# Side-chain replacements in a minibinder against Enterocin A Immunity

The starting design was a 94-residue minibinder that laid two helices against its target, the Enterocin A Immunity protein.

Target sequence: MRGLKWFSGGVERRREAIIILEELIQNIKCDSQLLPLKDILISYECELKKGSISIPYTLSRMNIEISNVLIENALHLSEIQSNQIKKLRELSNIRYGY

Starting design: SPEEAERELRKELKPIVKKIAKRFNKAYKKFQKLNKKRAKVVKKIRKLDEEDEKERKKLEKIVRKLEKKLDKISKKMEKLMKKVSKVFDKLDAQ

Modelled complex:
Amino acid sequence: MRGLKWFSGGVERRREAIIILEELIQNIKCDSQLLPLKDILISYECELKKGSISIPYTLSRMNIEISNVLIENALHLSEIQSNQIKKLRELSNIRYGY
Amino acid sequence: SPEEAERELRKELKPIVKKIAKRFNKAYKKFQKLNKKRAKVVKKIRKLDEEDEKERKKLEKIVRKLEKKLDKISKKMEKLMKKVSKVFDKLDAQ
Repeated sequence: MRGLKWFSGGVERRREAIIILEELIQNIKCDSQLLPLKDILISYECELKKGSISIPYTLSRMNIEISNVLIENALHLSEIQSNQIKKLRELSNIRYGY
Repeated sequence: SPEEAERELRKELKPIVKKIAKRFNKAYKKFQKLNKKRAKVVKKIRKLDEEDEKERKKLEKIVRKLEKKLDKISKKMEKLMKKVSKVFDKLDAQ
């Protein structure tokens, strides 16, 4: 039977994602040009903290939506913010298990 | 101009990301449906007596077929997320 090994890393990824999200949200502060990004980050942080949903799916959706927001709003990130987003992308580089 | 190049890049990337999102959501819905079916069959296997070997083998074959389909969808979703990473790479190169 497969599945247990494939979900064993989800708790760790959830915790790391929340830490990165909190740091990124804090770095954005009150930058009104980045508000569309901040709003989705807060929404996904809330979803991750609830904790009962598929972590790989949540992270994947979040990264797709981050790319949408960056493109649609022509957002420009600082080097620090770009590195934080890169870390979030790396957390979603996982094989989907069951 | 740099501004014009950035505008053309966003124009190019916008439909790509929308397509990735659509394909990913469709694949995940299929994954969920098949995984629920798999979980039901696994539950049936757990309820079998040790003497029900013929039924166990039948149900295990069904699970293996479902797992093959789930693995294919999982690889598709993984490939879609790699495409998202390439979109980010292009945006960072600006």

On binder helix 1, Arg10, Leu13 and Val17 gathered around target Ile71, while Phe24 and Tyr28 met target Tyr57. On helix 2, Met81 covered target Ser60 and Ile64, and Phe88 lay against a largely hydrophobic patch including target Ile66, Leu70 and Ile85. Binder aspartates paired with target Arg89 and Arg95.

All structures and effects came from comparing computed models of the interface, without laboratory measurement. Each trial was judged against the template, the best design up to that point. Replacements always refer to the binder.

## Trial 1: Asn25Gly and Glu67Leu

Predicted affinity decreased. On helix 2, Leu67 kept the contact with target Tyr98 and also reached target Met1, while Gly25 gave up a marginal contact with target Tyr57. Glycine may have destabilized helix 1, although either replacement could have been responsible.

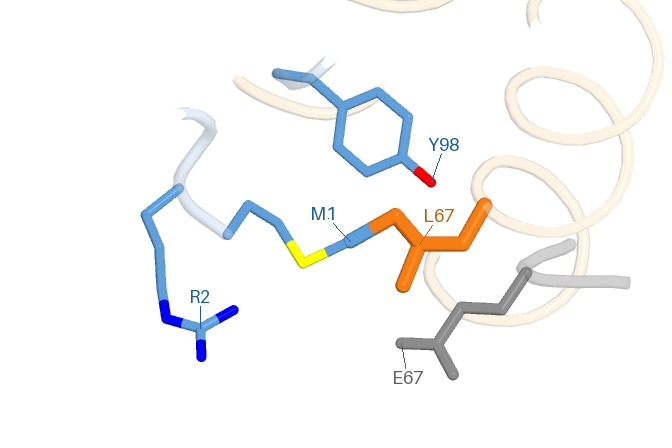
Glu67Leu near target Met1, Arg2 and Tyr98, with the old side chain gray, the new one orange and target residues blue. Throughout, dashed lines are the polar contacts of just the one model drawn; the text follows the consensus of the predictions, so the two can differ.

## Trial 2: Arg46Ser and Glu67Ala

The modelled interaction was essentially unchanged. Position 46 made no lasting contact in either form. Ala67 still touched target Tyr98 and hydrogen-bonded to it through the binder backbone, suggesting that the glutamate was dispensable.

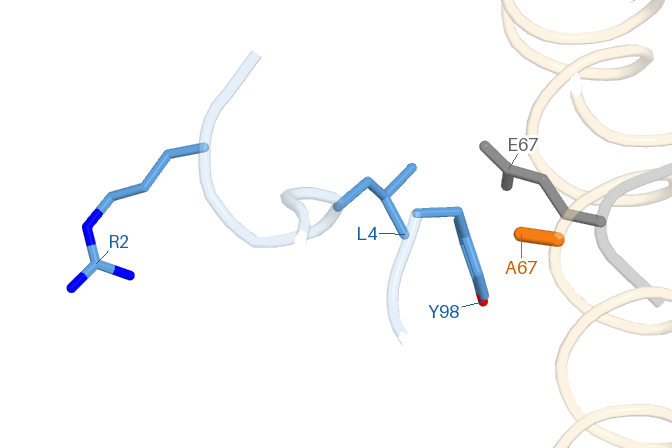
Glu67Ala near target Arg2, Leu4 and Tyr98.

## Trial 3: Val17Pro and Met81Phe

Predicted affinity fell sharply, and the binder could not be placed reliably. Val17 had rested on target Ile71, and Met81 on target Ser60 and Ile64. Proline interrupts helical hydrogen bonding, and a rigid ring may not have fitted where flexible methionine did.

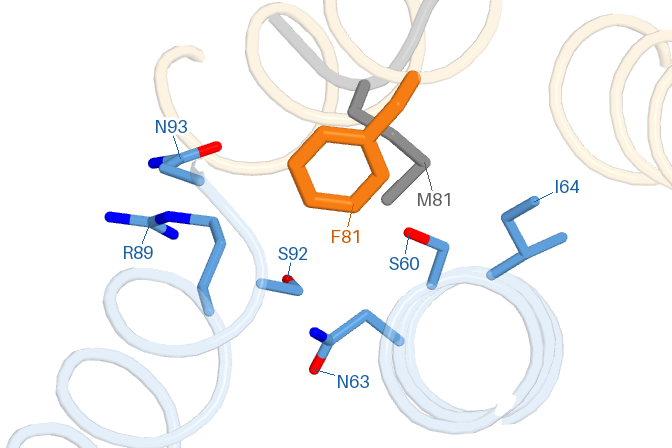
Met81Phe near target Ser60, Asn63 and Ile64.

## Trial 4: Arg38Val and Ser85Gly

The modelled interaction became weaker. Target Tyr98 lost its contact with position 38, and also those with binder Glu67 and Leu70. Valine was probably too short to stand in for arginine, while glycine at the marginal position 85 may have loosened helix 2.

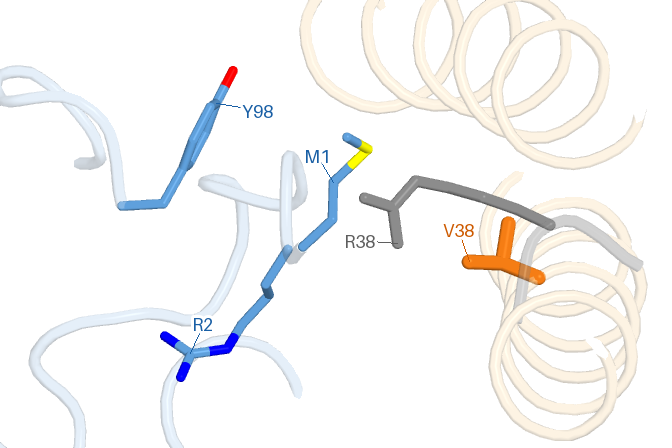
Arg38Val near target Met1, Arg2 and Tyr98.

## Trial 5: Val17Tyr and Val84Ile

Predicted affinity stayed about level. Tyr17 retained the contact with target Ile71 and added hydrogen bonds to target Asn68, while position 84 remained peripheral. However, the binder shifted, and its Arg10 and Leu13 left target Ile71, so gains and losses may have cancelled.

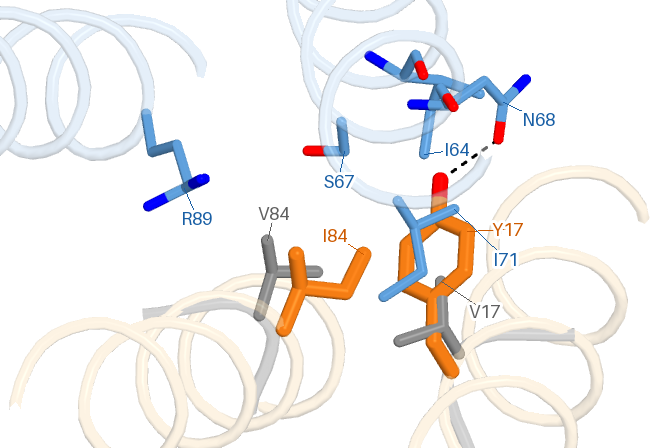
Val17Tyr and Val84Ile near target Ser67, Asn68 and Ile71, with the old binder superimposed on the new pose.

## Trial 6: Arg10Lys and Arg38Met

The modelled interaction grew far weaker, leaving no dependable arrangement. Arg10 had lain against target Ile71 and Ala74, and Arg38 against target Tyr98. Both new residues lacked arginine's flat guanidinium group, which may have mattered at either site.

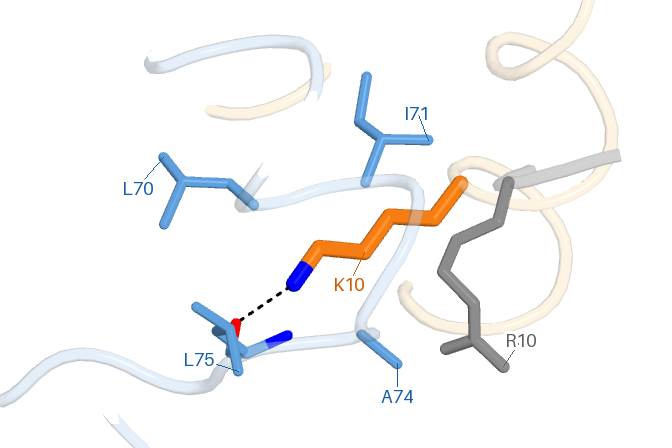
Arg10Lys near target Leu70, Ile71 and Ala74.

## Trial 7: Lys14Ala and Met81Arg

A large decrease in predicted affinity followed, and the binder's position became uncertain. Alanine removed the side chain that had met target Glu72. Arginine put a charge where methionine had covered target Ser60 and Ile64, plausibly a costly place to bury one.

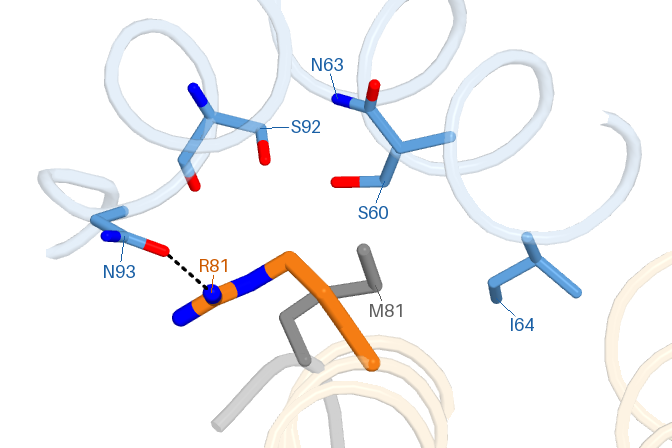
Met81Arg near target Ser60, Asn63 and Ile64.

## Trial 8: Tyr28Leu and Ser74Leu

This pair weakened the modelled interaction. Leu28 still met target Tyr57, but Leu74 traded serine's hydrogen bond to the backbone of target Tyr96 for contact with target Trp6. Binder Phe24 also parted from both tyrosines. Lost polar bonding and lost aromatic packing may both have contributed.

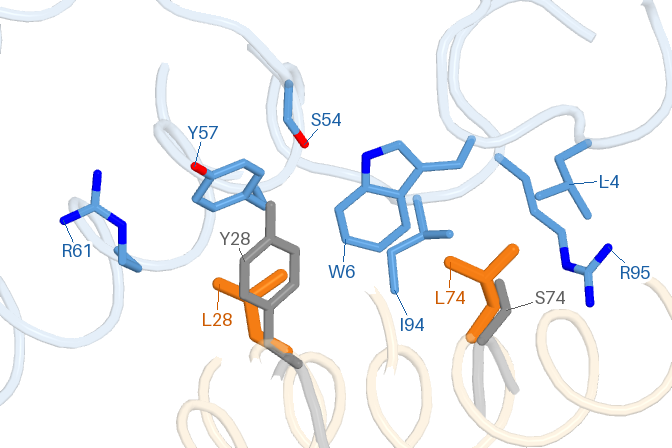
Ser74Leu and Tyr28Leu near target Trp6, Tyr57 and Arg95.

## Trial 9: Arg38Ile and Leu91His

Predicted affinity dropped steeply, and no trustworthy complex emerged. Leu91 had nestled against target Leu70 and Ile71, a greasy surface probably ill suited to the more polar histidine. Removing Arg38 from beside target Tyr98 may have added to the loss.

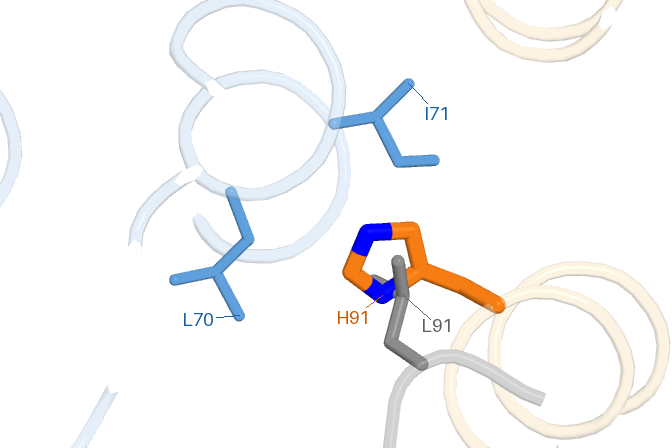
Leu91His near target Leu70 and Ile71.

## Trial 10: Ala21Leu and Glu78Asp

The result was lower predicted affinity. Both positions had barely engaged the target; now Leu21 pressed on target Ile64 and Asp78 formed a salt bridge with target Arg95. Yet binder Phe24 lost target Tyr57 and Tyr96, and binder Arg10 lost target Ile71, which perhaps outweighed the local gains.

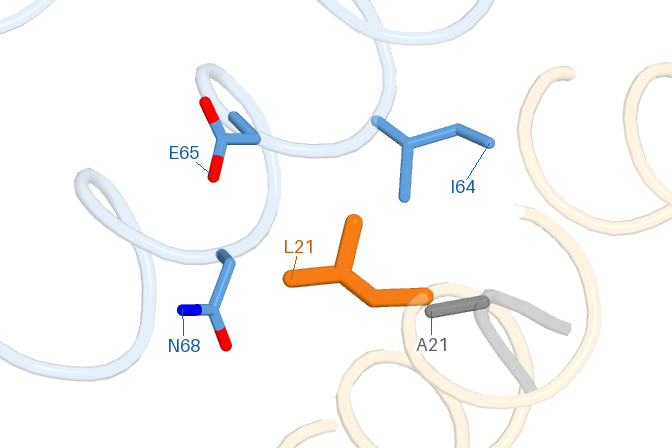
Ala21Leu near target Ile64, Glu65 and Asn68.

## Trial 11: Leu13Asn and Val42Met

The modelled interaction weakened greatly, with no reliable placement. Val42 had made no lasting target contact, whereas Leu13 had touched target Ile71. Putting a polar amide at that hydrophobic contact was therefore the likelier cause.

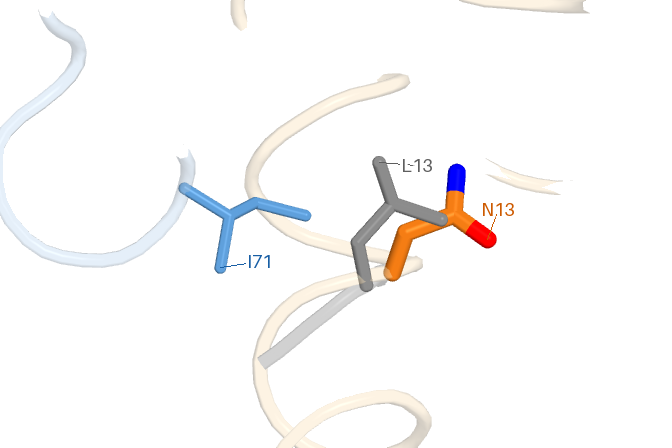
Leu13Asn near target Ile71.

## Trial 12: Tyr28Arg and Val84Gly

Predicted affinity decreased greatly, and the geometry of the complex was left uncertain. Tyr28 had leaned on target Tyr57, while Val84 had only grazed target Asn63, Ile64 and Ser67. Repulsion from target Arg61, or a more flexible helix 2, could have explained the loss.

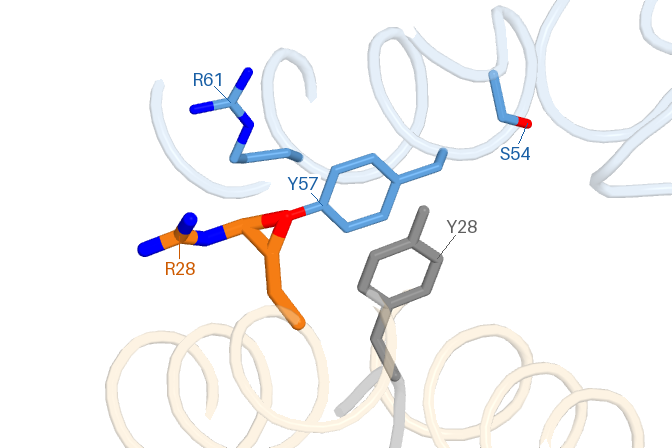
Tyr28Arg near target Ser54, Tyr57 and Arg61.

## Trial 13: Asn25Asp and Ser74Glu

Predicted affinity increased, and this design became the template. Where asparagine had only brushed target Tyr57, Asp25 hydrogen-bonded to it and formed a salt bridge with target Arg61. Glu74 preserved the hydrogen bond to the backbone of target Tyr96, added one to that of target Gly97, and paired with target Arg95. Either acid could have helped by matching a positive charge.

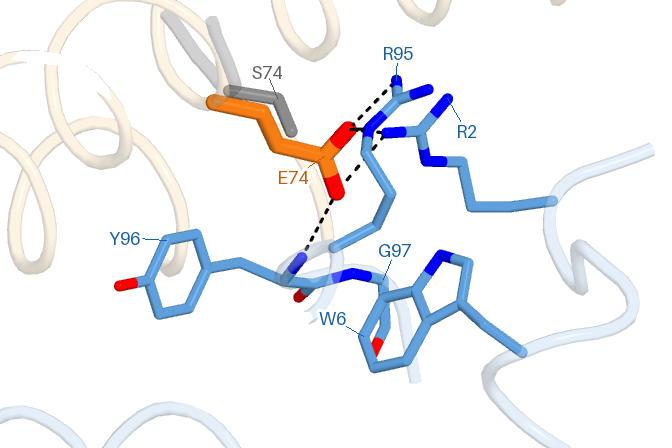
Ser74Glu near target Arg95, Tyr96 and Gly97.

## Trial 14: Asp25Val and Phe31Trp

Against the new template, the modelled interaction was weaker. Valine could not maintain aspartate's bonds to target Tyr57 and Arg61. Position 31 went from skimming target Gly97 and Tyr98 to contacting target Phe7, apparently without compensating.

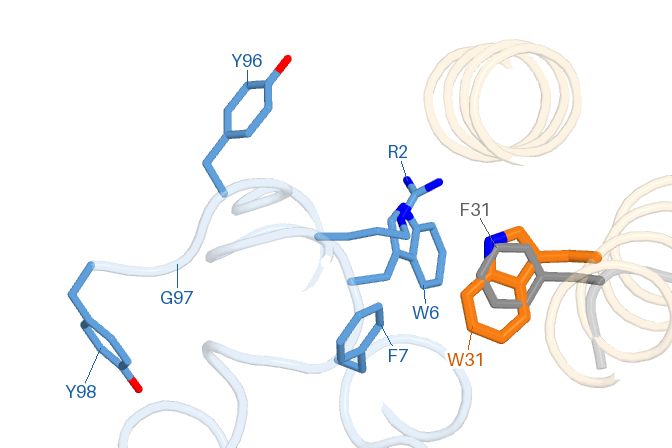
Phe31Trp near target Phe7, Gly97 and Tyr98.

## Trial 15: Asp25Val and Met77Phe

Predicted affinity declined. Position 25 again lost its polar contacts. Phe77 met target Trp6 and Phe7 instead of target Tyr96, and the salt bridge from binder Glu74 to target Arg95 disappeared. Asp25Val had now accompanied two decreases, but it was not tested alone.

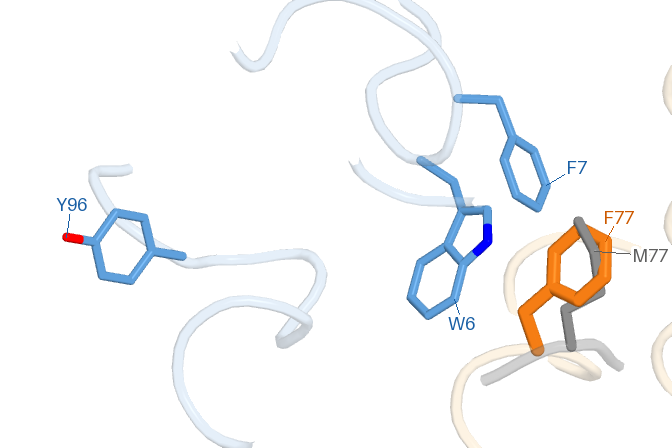
Met77Phe near target Trp6, Phe7 and Tyr96.

## Trial 16: Met77Arg and Lys90Ala

The modelled interaction became stronger, and both replacements were carried forward. Methionine had touched target Tyr96; Arg77 instead lay along target Pro56, Tyr57 and Ser60, hydrogen-bonding to that serine and to the backbone of target Ser92. Position 90 made no lasting contact, so Arg77 was the likelier contributor.

The binder also shifted, bringing its Ile20, Phe24 and Phe31 against target Ile64, Arg61 and Tyr57, respectively. Binder Asp25 lost its bonds, so the new arrangement apparently did not depend on them.

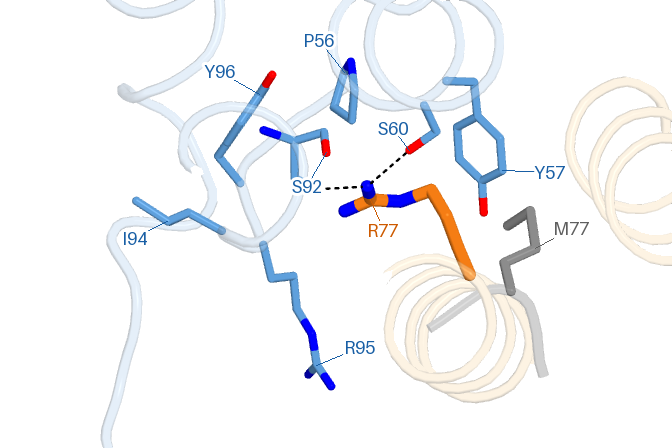
Met77Arg near target Pro56, Tyr57, Ser60 and Ser92.

## Trial 17: Lys75Asp and Glu78Leu

Predicted affinity rose, and the pair entered the template. Lys75 had held a positive charge close to target Arg95, and aspartate turned this likely repulsion into a salt bridge. Leu78 gave up glutamate's bridge to the same arginine but lay against it and target Asn93. In effect, the charge pairing moved one helical turn.

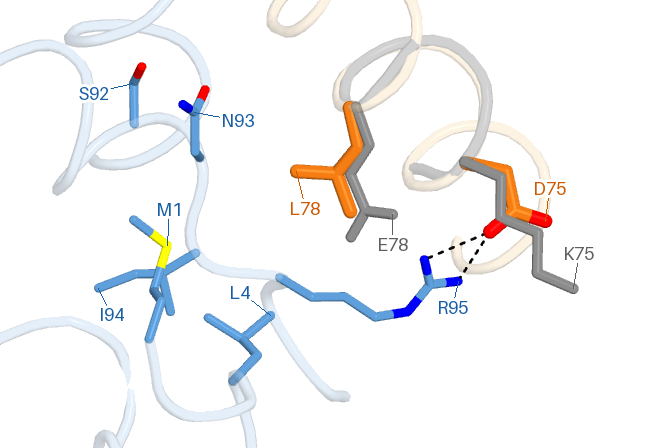
Glu78Leu and Lys75Asp near target Asn93 and Arg95.

## Trial 18: Tyr28Ser and Ser85Asp

The modelled interaction hardly changed, and the template was retained. Asp85 converted glancing contacts into a salt bridge with target Arg89 and a hydrogen bond to target Asn93. Ser28, however, scarcely reached target Tyr57, and binder Glu67 and Leu70 left target Tyr98. These effects may have offset each other.

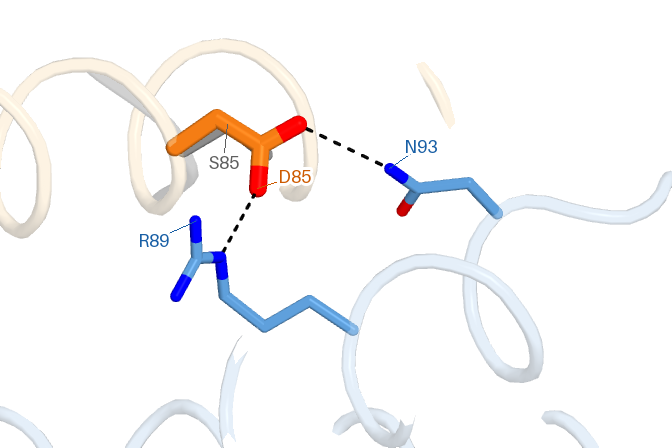
Ser85Asp near target Arg89 and Asn93.

## The final design

The best design came from trial 17 and carried Asn25Asp, Ser74Glu, Lys75Asp, Met77Arg, Glu78Leu and Lys90Ala. Its interface was modelled with confidence, and its predicted affinity was far above that of the starting design.

Final sequence: SPEEAERELRKELKPIVKKIAKRFDKAYKKFQKLNKKRAKVVKKIRKLDEEDEKERKKLEKIVRKLEKKLDKIEDKRLKLMKKVSKVFDALDAQ

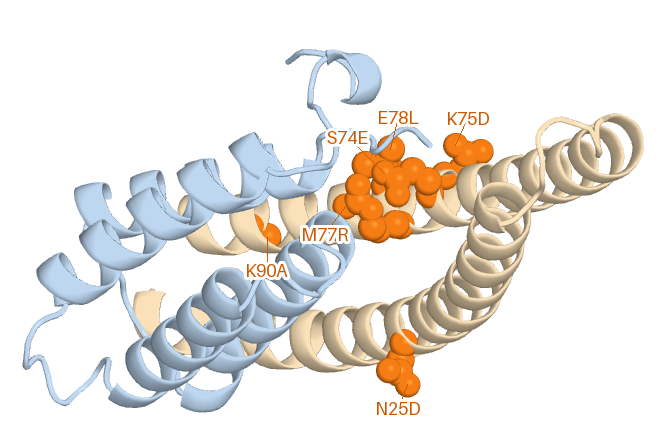
The final complex, with the target pale blue, the binder pale orange and side chains that differ from the start as orange spheres.

## What this target wants from a binder

Because replacements came in pairs, preferences at single positions remain inferences. The predictions favored nonpolar cover for target Leu70, Ile71 and their neighbors, supplied by binder Leu13, Val17, Phe88 and Leu91 alongside the long side chain of Arg10. They also favored aromatic rings at binder positions 24, 28 and 31 around target Tyr57, and methionine at 81 over target Ser60 and Ile64.

Around target Arg95, the models preferred acids at binder positions 71, 74 and 75, with leucine alongside at 78. At position 77 they favored arginine, which could both pack and hydrogen-bond near target Ser60.

The predictions argued against proline or glycine within the helices, polar residues at binder positions 13 and 91, phenylalanine or arginine at 81, and new contacts gained at the expense of the packing around binder Phe24.